# Mutating a helical minibinder against 5-formyltetrahydrofolate cyclo-ligase

The starting design is an 88-residue minibinder that lays three helices against a 5-formyltetrahydrofolate cyclo-ligase from Bacteroidota. All structures and binding effects described here are computed, and none has been measured.

Target sequence: MLEKLEQHPKFASARTVLLYYSLDDEVQTHDFVEKWHRQKTVLLPVVKGDELELRIYTGRQNLKIGEAYHIEEPTGEAFTAYEKIDLAIIPGVSFDARGNRLGRGKGYYDKLLPLLHSYNIGICYNFQINEKLPVEPFDRRMDEVWTENGILK

Starting binder: SRMLSNEEFDALFERFLEEFDKELNKYLRRHGLDPEGEESERDRRRMKRELRDFFRSAKKRVKESGSLRLQENFLRWLEKGAKNRFKR

Predicted complex (target, then binder):
Amino acid sequence: MLEKLEQHPKFASARTVLLYYSLDDEVQTHDFVEKWHRQKTVLLPVVKGDELELRIYTGRQNLKIGEAYHIEEPTGEAFTAYEKIDLAIIPGVSFDARGNRLGRGKGYYDKLLPLLHSYNIGICYNFQINEKLPVEPFDRRMDEVWTENGILK
Amino acid sequence: SRMLSNEEFDALFERFLEEFDKELNKYLRRHGLDPEGEESERDRRRMKRELRDFFRSAKKRVKESGSLRLQENFLRWLEKGAKNRFKR
């Protein structure tokens, strides 16, 4: 999946990308993050209160176990120039073929996504595809949705 | 390995929901909310309804695919997903 994403024109031309640092129940991103941080500005989200703060990833040696969630978090500077983010890879509980996303219920990406001007690609396993997800007014749709079986949208 | 039965998947999902309740309680307390409060219980019921709908759809996709690799990823989601849901 991610090897094909490298060939995507929007990824190839992107200078600043928002990725995620996968949990063990998600499509795995650790090697992809490590590969590309040397060639692009790679941002990872960190939970801060009720929101996501974006931080620059600068290598595994600069990750730190977060106190609240005991997960690895980047220690780089906060990045707030959201309009400069060219492409974002977005996780979710579920996606549909129209690009709708179901999150984990805490609204983190729901608050972040409206601030982004990026091309947004949702990635998940095929079992996470739903035929029809409930939508709310003003929800931002993914521009594409990818699974291990190919591009759905 | 083999494709699990509906009964086997359903048993795993009941375990998932037990862990979900436990982790949701921790999350609510960490944010200064009463896990037994009216708003918290409304949110819990909504989230569980969404999870049940997701589980039924995901189970159907896995079983119809016949893919043991897709099942493996789904089993990992069932094992880890409740706790991970509150990490990001």

The binder's second and third helices surround target Phe127 with Phe54, Ala58, Arg61, Leu70, Asn73, Phe74 and Trp77. Farther along helix 3, the binder meets an acidic target loop containing Asp24 and Asp25, while helix 1 rests against target Tyr69 and Lys106. Each variant is built on, and compared with, the incumbent: the best design so far.

## Arg85Lys

Arg85Lys is expected to make little difference, so the starting design stays. On helix 3, lysine keeps arginine's contact with target Arg104 and the hydrogen bond to its backbone. A backbone hydrogen bond to target Lys106 disappears at no apparent cost.

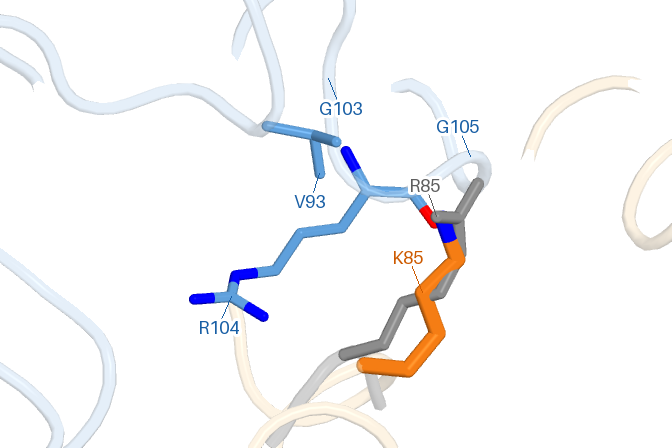
Arg85Lys beside target Arg104 and Gly105, with the old side chain in gray, the new in orange and target residues in blue. In every panel, a dashed line is a polar contact in that particular model; the description keeps to bonds found in a majority of the models.

## Asn73His

Asn73His is expected to help and becomes the incumbent. Like asparagine, the histidine on helix 3 lies against target Tyr125 and Phe127, but it also hydrogen-bonds to Tyr125. A polar ring plausibly suits these aromatic neighbors, and the gain comes even though binder Arg85 loses its contacts in this model.

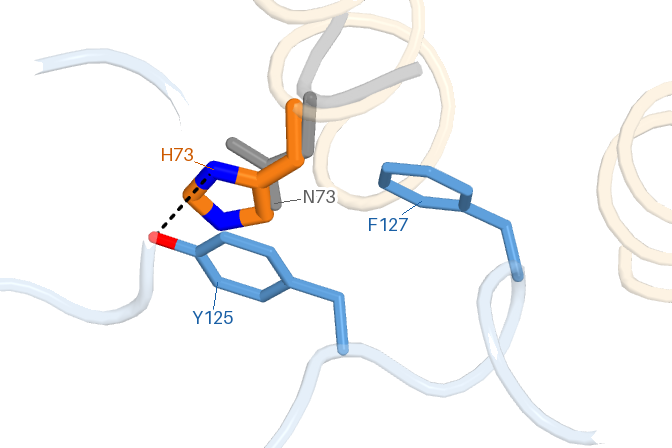
Asn73His with target Tyr125 and Phe127.

## Phe74Ile

Phe74Ile is expected to hurt badly and is dropped. The phenylalanine on helix 3 touches target Phe127, and a smaller, branched side chain may support that patch less well in this design. The variant cannot be placed reliably on the target, so the explanation is tentative.

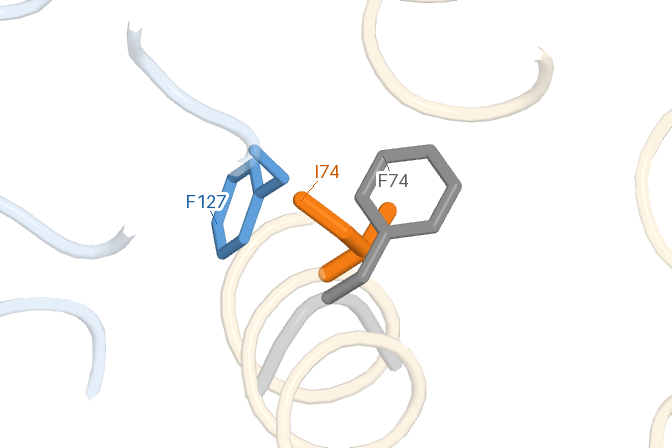
Phe74Ile near target Phe127, with the variant laid onto the earlier design's pose.

## Arg61Trp

Arg61Trp is expected to hurt severely, and arginine stays. From helix 2, it hydrogen-bonds to target Asn126 and the backbone of Ile129 while leaning on Phe127. A rigid indole probably cannot match that reach and hydrogen bonding, although the variant's placement is too uncertain to tell.

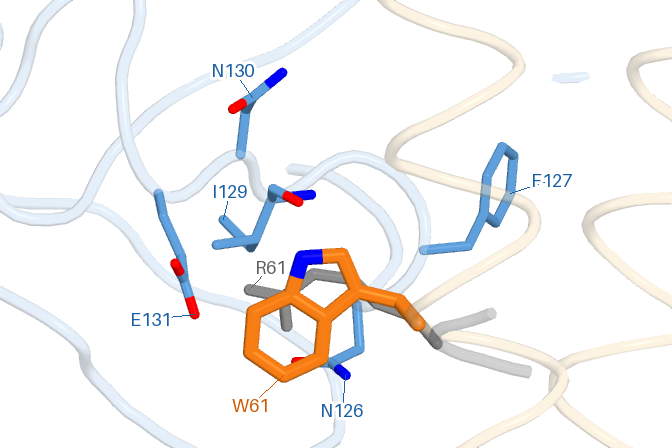
Arg61Trp among target Asn126, Phe127 and Ile129.

## Asn84Tyr

Asn84Tyr is expected to hurt and is set aside. This helix 3 asparagine hydrogen-bonds to both target Asp24 and Asp25. Tyrosine still touches the loop but loses the bond to Asp25, suggesting that the compact amide fits the acidic pair better.

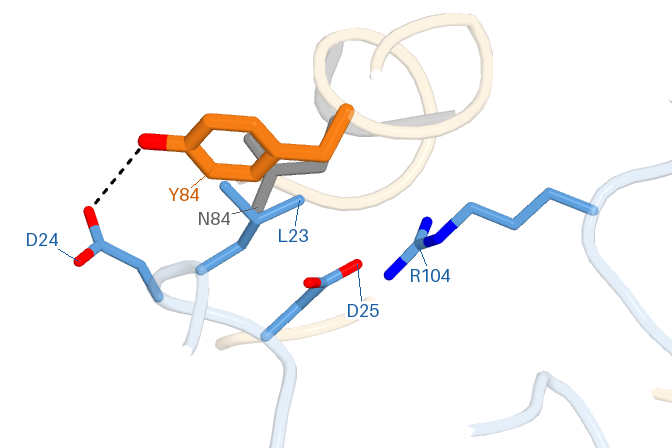
Asn84Tyr with target Leu23, Asp24, Asp25 and Arg104.

## Ala58Gly/Asn84Glu

Together, Ala58Gly/Asn84Glu are expected to hurt greatly, and neither is kept. On helix 2, glycine gives up most of alanine's contact with target Phe127. Glutamate loses asparagine's hydrogen bonds and only grazes target Asp25 and Arg104. Glycine may loosen the helix, and the acidic loop may repel glutamate, but their shares of the damage cannot be separated.

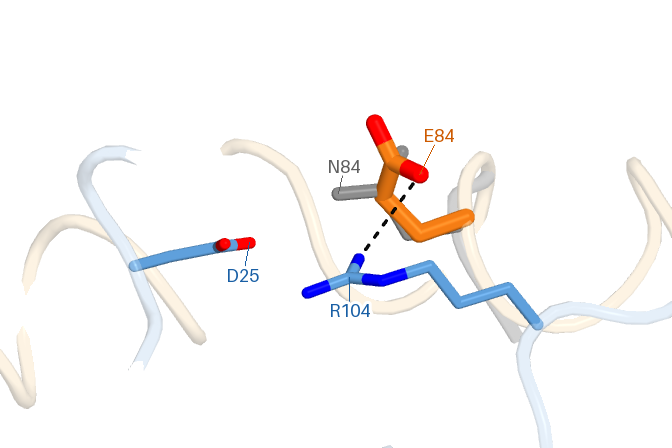
Asn84Glu near target Asp25 and Arg104, with the old binder laid onto the new pose.

## Leu70Asp

Leu70Asp is expected to help, and it joins His73 in the incumbent. Leucine on helix 3 rests against target Asn126 and Phe127; aspartate leaves Phe127 and hydrogen-bonds to Asn126. Its neighbors adjust: binder Arg61 moves a hydrogen bond from the backbone of target Ile129 to that of Asn126, and binder His73 switches its bond from target Tyr125 to Glu148. This polar network seems to outweigh the cost of placing an acid near Glu148.

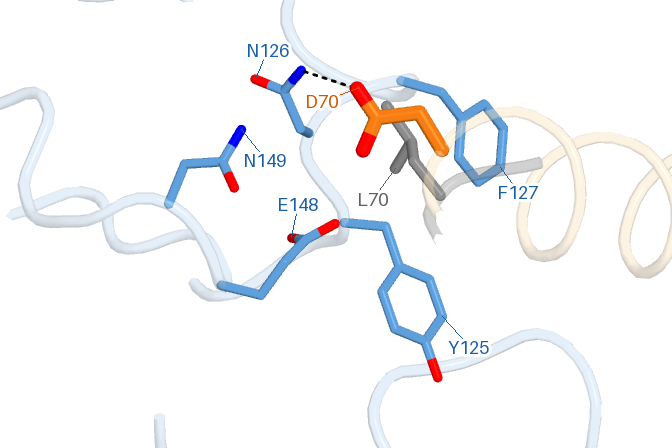
Leu70Asp with target Asn126, Phe127 and Glu148.

## Lys59Arg

Lys59Arg is expected to be neutral, leaving the incumbent in place. Neither side chain makes a lasting contact with the target from this helix 2 position, and the charge is unchanged.

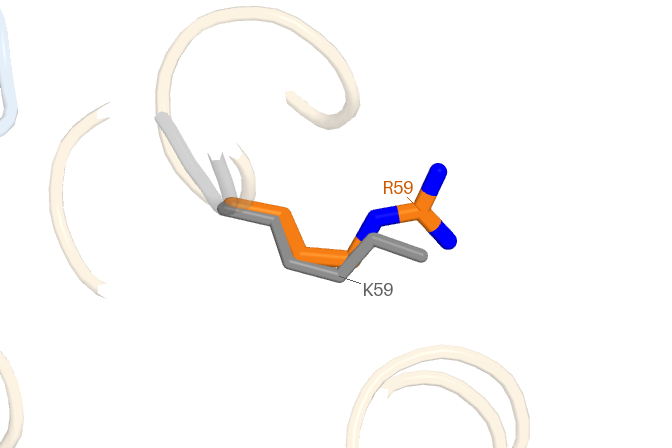
Lys59Arg, with no target residue near enough to draw.

## Phe54Leu

Little change is expected from Phe54Leu, which is not adopted. Phenylalanine on helix 2 spans target Val93, Ser94, Phe127 and Gln128, whereas leucine reaches only Gln128. New contacts, such as binder Glu50 against target Leu102, may compensate. A residue with many neighbors can still prove replaceable.

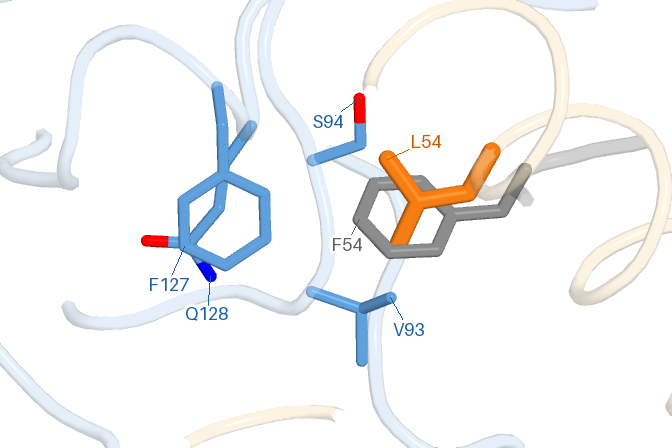
Phe54Leu facing target Val93, Ser94, Phe127 and Gln128.

## Phe74Ile with Asp70 present

On the current incumbent, Phe74Ile is expected to have little effect, and phenylalanine is retained. Isoleucine now maintains the contact with target Phe127. Only Leu70Asp separates this variant from the earlier one that fared so poorly, so the network around binder Asp70 may make the interface more tolerant. A mutation's predicted effect can depend on its background.

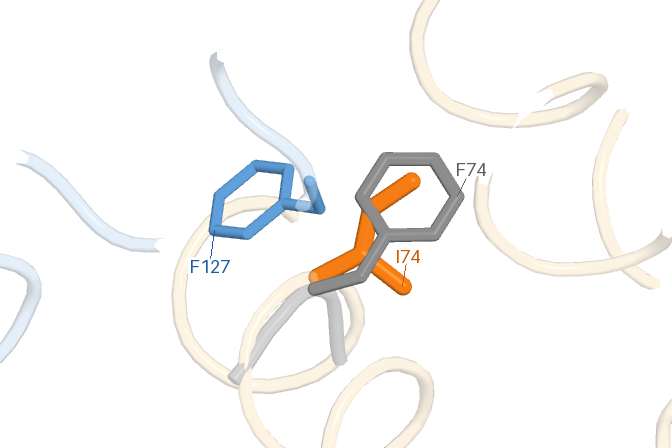
Phe74Ile beside target Phe127.

## Arg69Thr/His73Ile

The pair Arg69Thr/His73Ile is expected to hurt and is discarded. On helix 3, threonine loses arginine's hydrogen bond to target Asn149. Isoleucine still meets target Tyr125 and Phe127 but cannot reproduce histidine's bond to Glu148. Lost polar contacts are a likely cause, though neither mutation is tested alone.

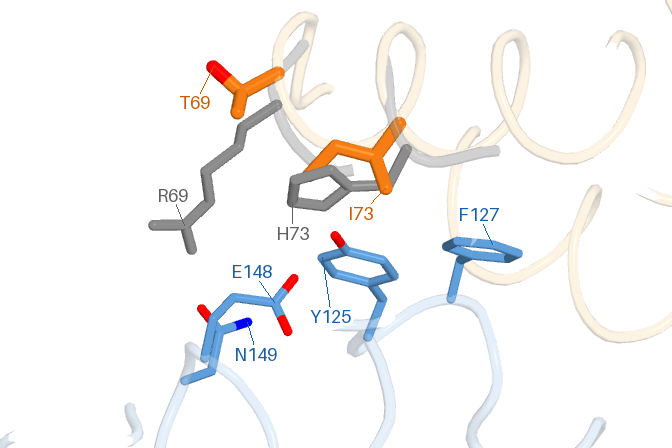
Arg69Thr/His73Ile with target Tyr125, Phe127, Glu148 and Asn149.

## Arg69Gln/Arg85Met

Arg69Gln/Arg85Met is expected to help, and both helix 3 mutations are carried forward. Glutamine gives up the bond to target Asn149 and merely brushes Glu148. Methionine stays against target Arg104 but lacks the hydrogen bonds to Arg104 and Lys106 that binder Arg85 has regained in the preceding incumbent.

These local losses do not explain the improvement. It may arise elsewhere: binder Asp43 forms a salt bridge with target Lys106, binder Arg30 hydrogen-bonds to target Tyr69, and binder Met47 settles against target Gly105. Neither mutation can be credited individually.

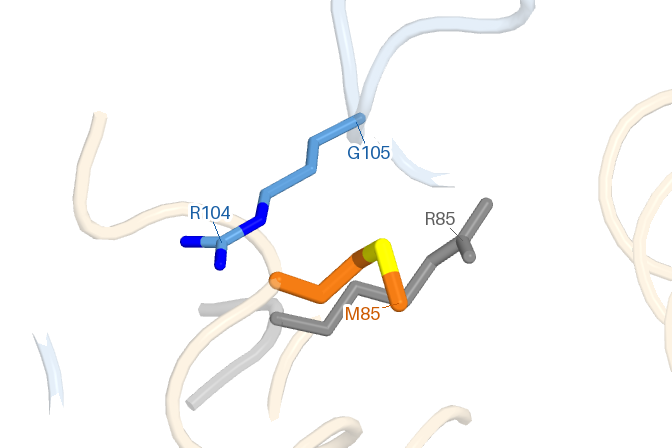
Arg85Met next to target Arg104 and Gly105.

## His31Trp

His31Trp is expected neither to help nor to hurt, so histidine remains. Its hydrogen bond from helix 1 to the backbone of target Gly49 gives way to simple contact. Elsewhere, binder Arg30 loses its bond to target Tyr69 while binder Arg46 gains one to the backbone of target Gly105, perhaps an even trade.

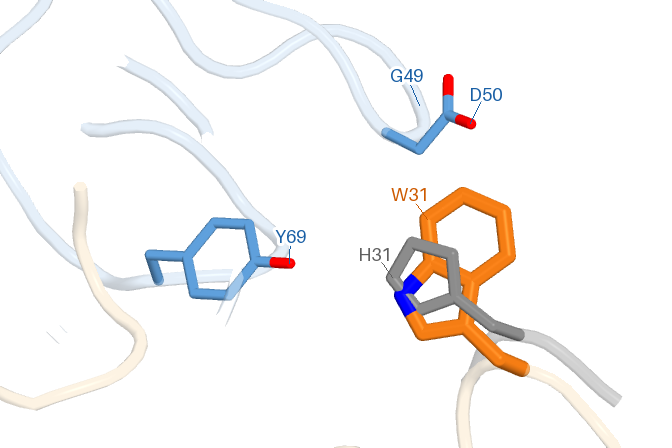
His31Trp near target Gly49, Asp50 and Tyr69.

## Tyr27Phe

No real effect is expected from Tyr27Phe, and the incumbent stands. Either ring on helix 1 lies against target Lys106, so the hydroxyl appears dispensable, even though binder Arg30 again loses its bond to target Tyr69.

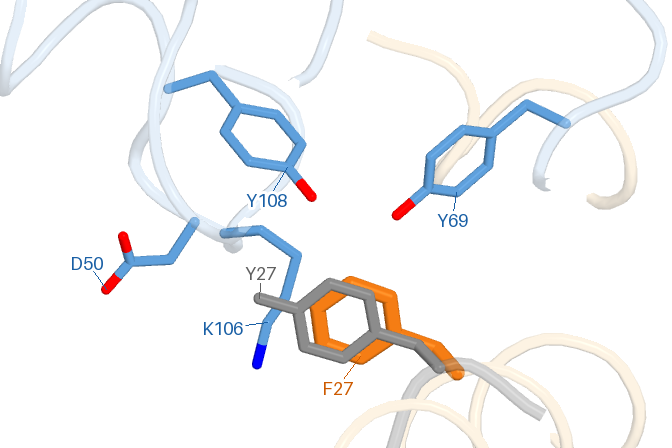
Tyr27Phe with target Tyr69, Lys106 and Tyr108.

## Lys87Leu

Lys87Leu is expected to leave binding much as it is and is not kept. In the binder's terminal loop, leucine preserves lysine's contacts with target Tyr69 and Ile71 and adds Leu23. The extra nonpolar contact, accompanied by loss of binder Arg30's hydrogen bond, brings no evident benefit.

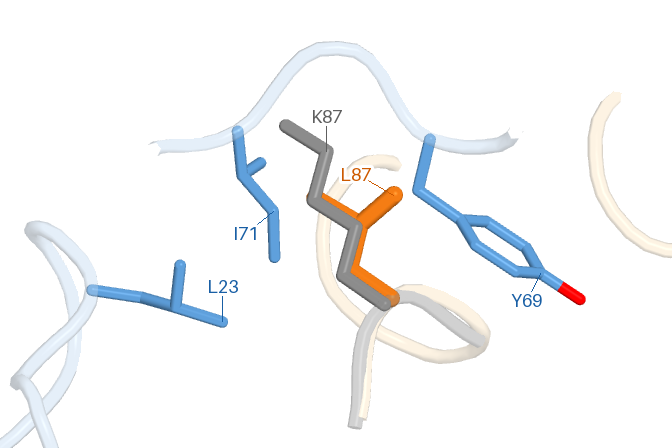
Lys87Leu among target Leu23, Tyr69 and Ile71.

## Lys87Gly

Lys87Gly is expected to be roughly neutral, so lysine stays. Glycine only skims target Tyr69 and Ile71, but binder Phe86 now meets Tyr69, and binder Arg88 hydrogen-bonds to the backbone of target Tyr21. The tail seems able to rearrange around the missing side chain.

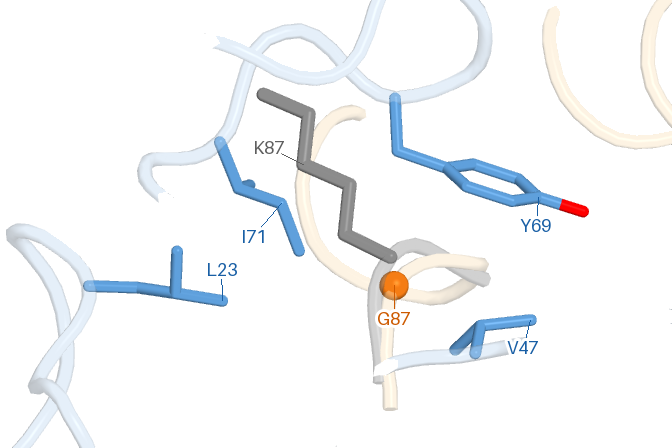
Lys87Gly with target Leu23, Val47, Tyr69 and Ile71.

## The final design and what the target favors

The best design carries Arg69Gln/Leu70Asp/Asn73His/Arg85Met. Together these mutations are expected to help greatly relative to the start, and the interface is predicted with confidence.

Final binder: SRMLSNEEFDALFERFLEEFDKELNKYLRRHGLDPEGEESERDRRRMKRELRDFFRSAKKRVKESGSLQDQEHFLRWLEKGAKNMFKR

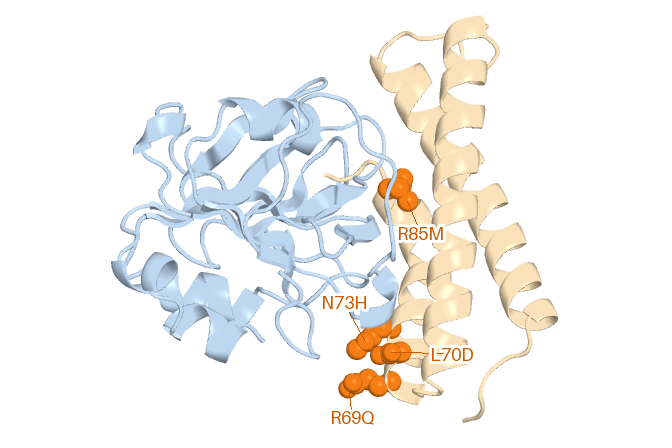
The final complex, with the target in pale blue, the binder in pale orange and side chains that differ from the start as orange spheres.

The predictions favor nonpolar cover for target Phe127, bordered by hydrogen-bonding side chains. Binder Phe54, Phe74 and Trp77 supply the cover, with leucine tolerated at 54 and isoleucine at 74 only once Asp70 is present. The border does best with a long donor at binder Arg61, a short acceptor at Asp70 and a polar ring at His73.

At the target's acidic loop, the compact amide of binder Asn84 is preferred, and binder Gln69 and Met85 are favored as a pair. Binder positions 27, 31, 59 and 87 are indifferent to the substitutions tried. The predictions argue against bulky aromatics at 61 or 84, and against the combinations Ala58Gly/Asn84Glu and Arg69Thr/His73Ile.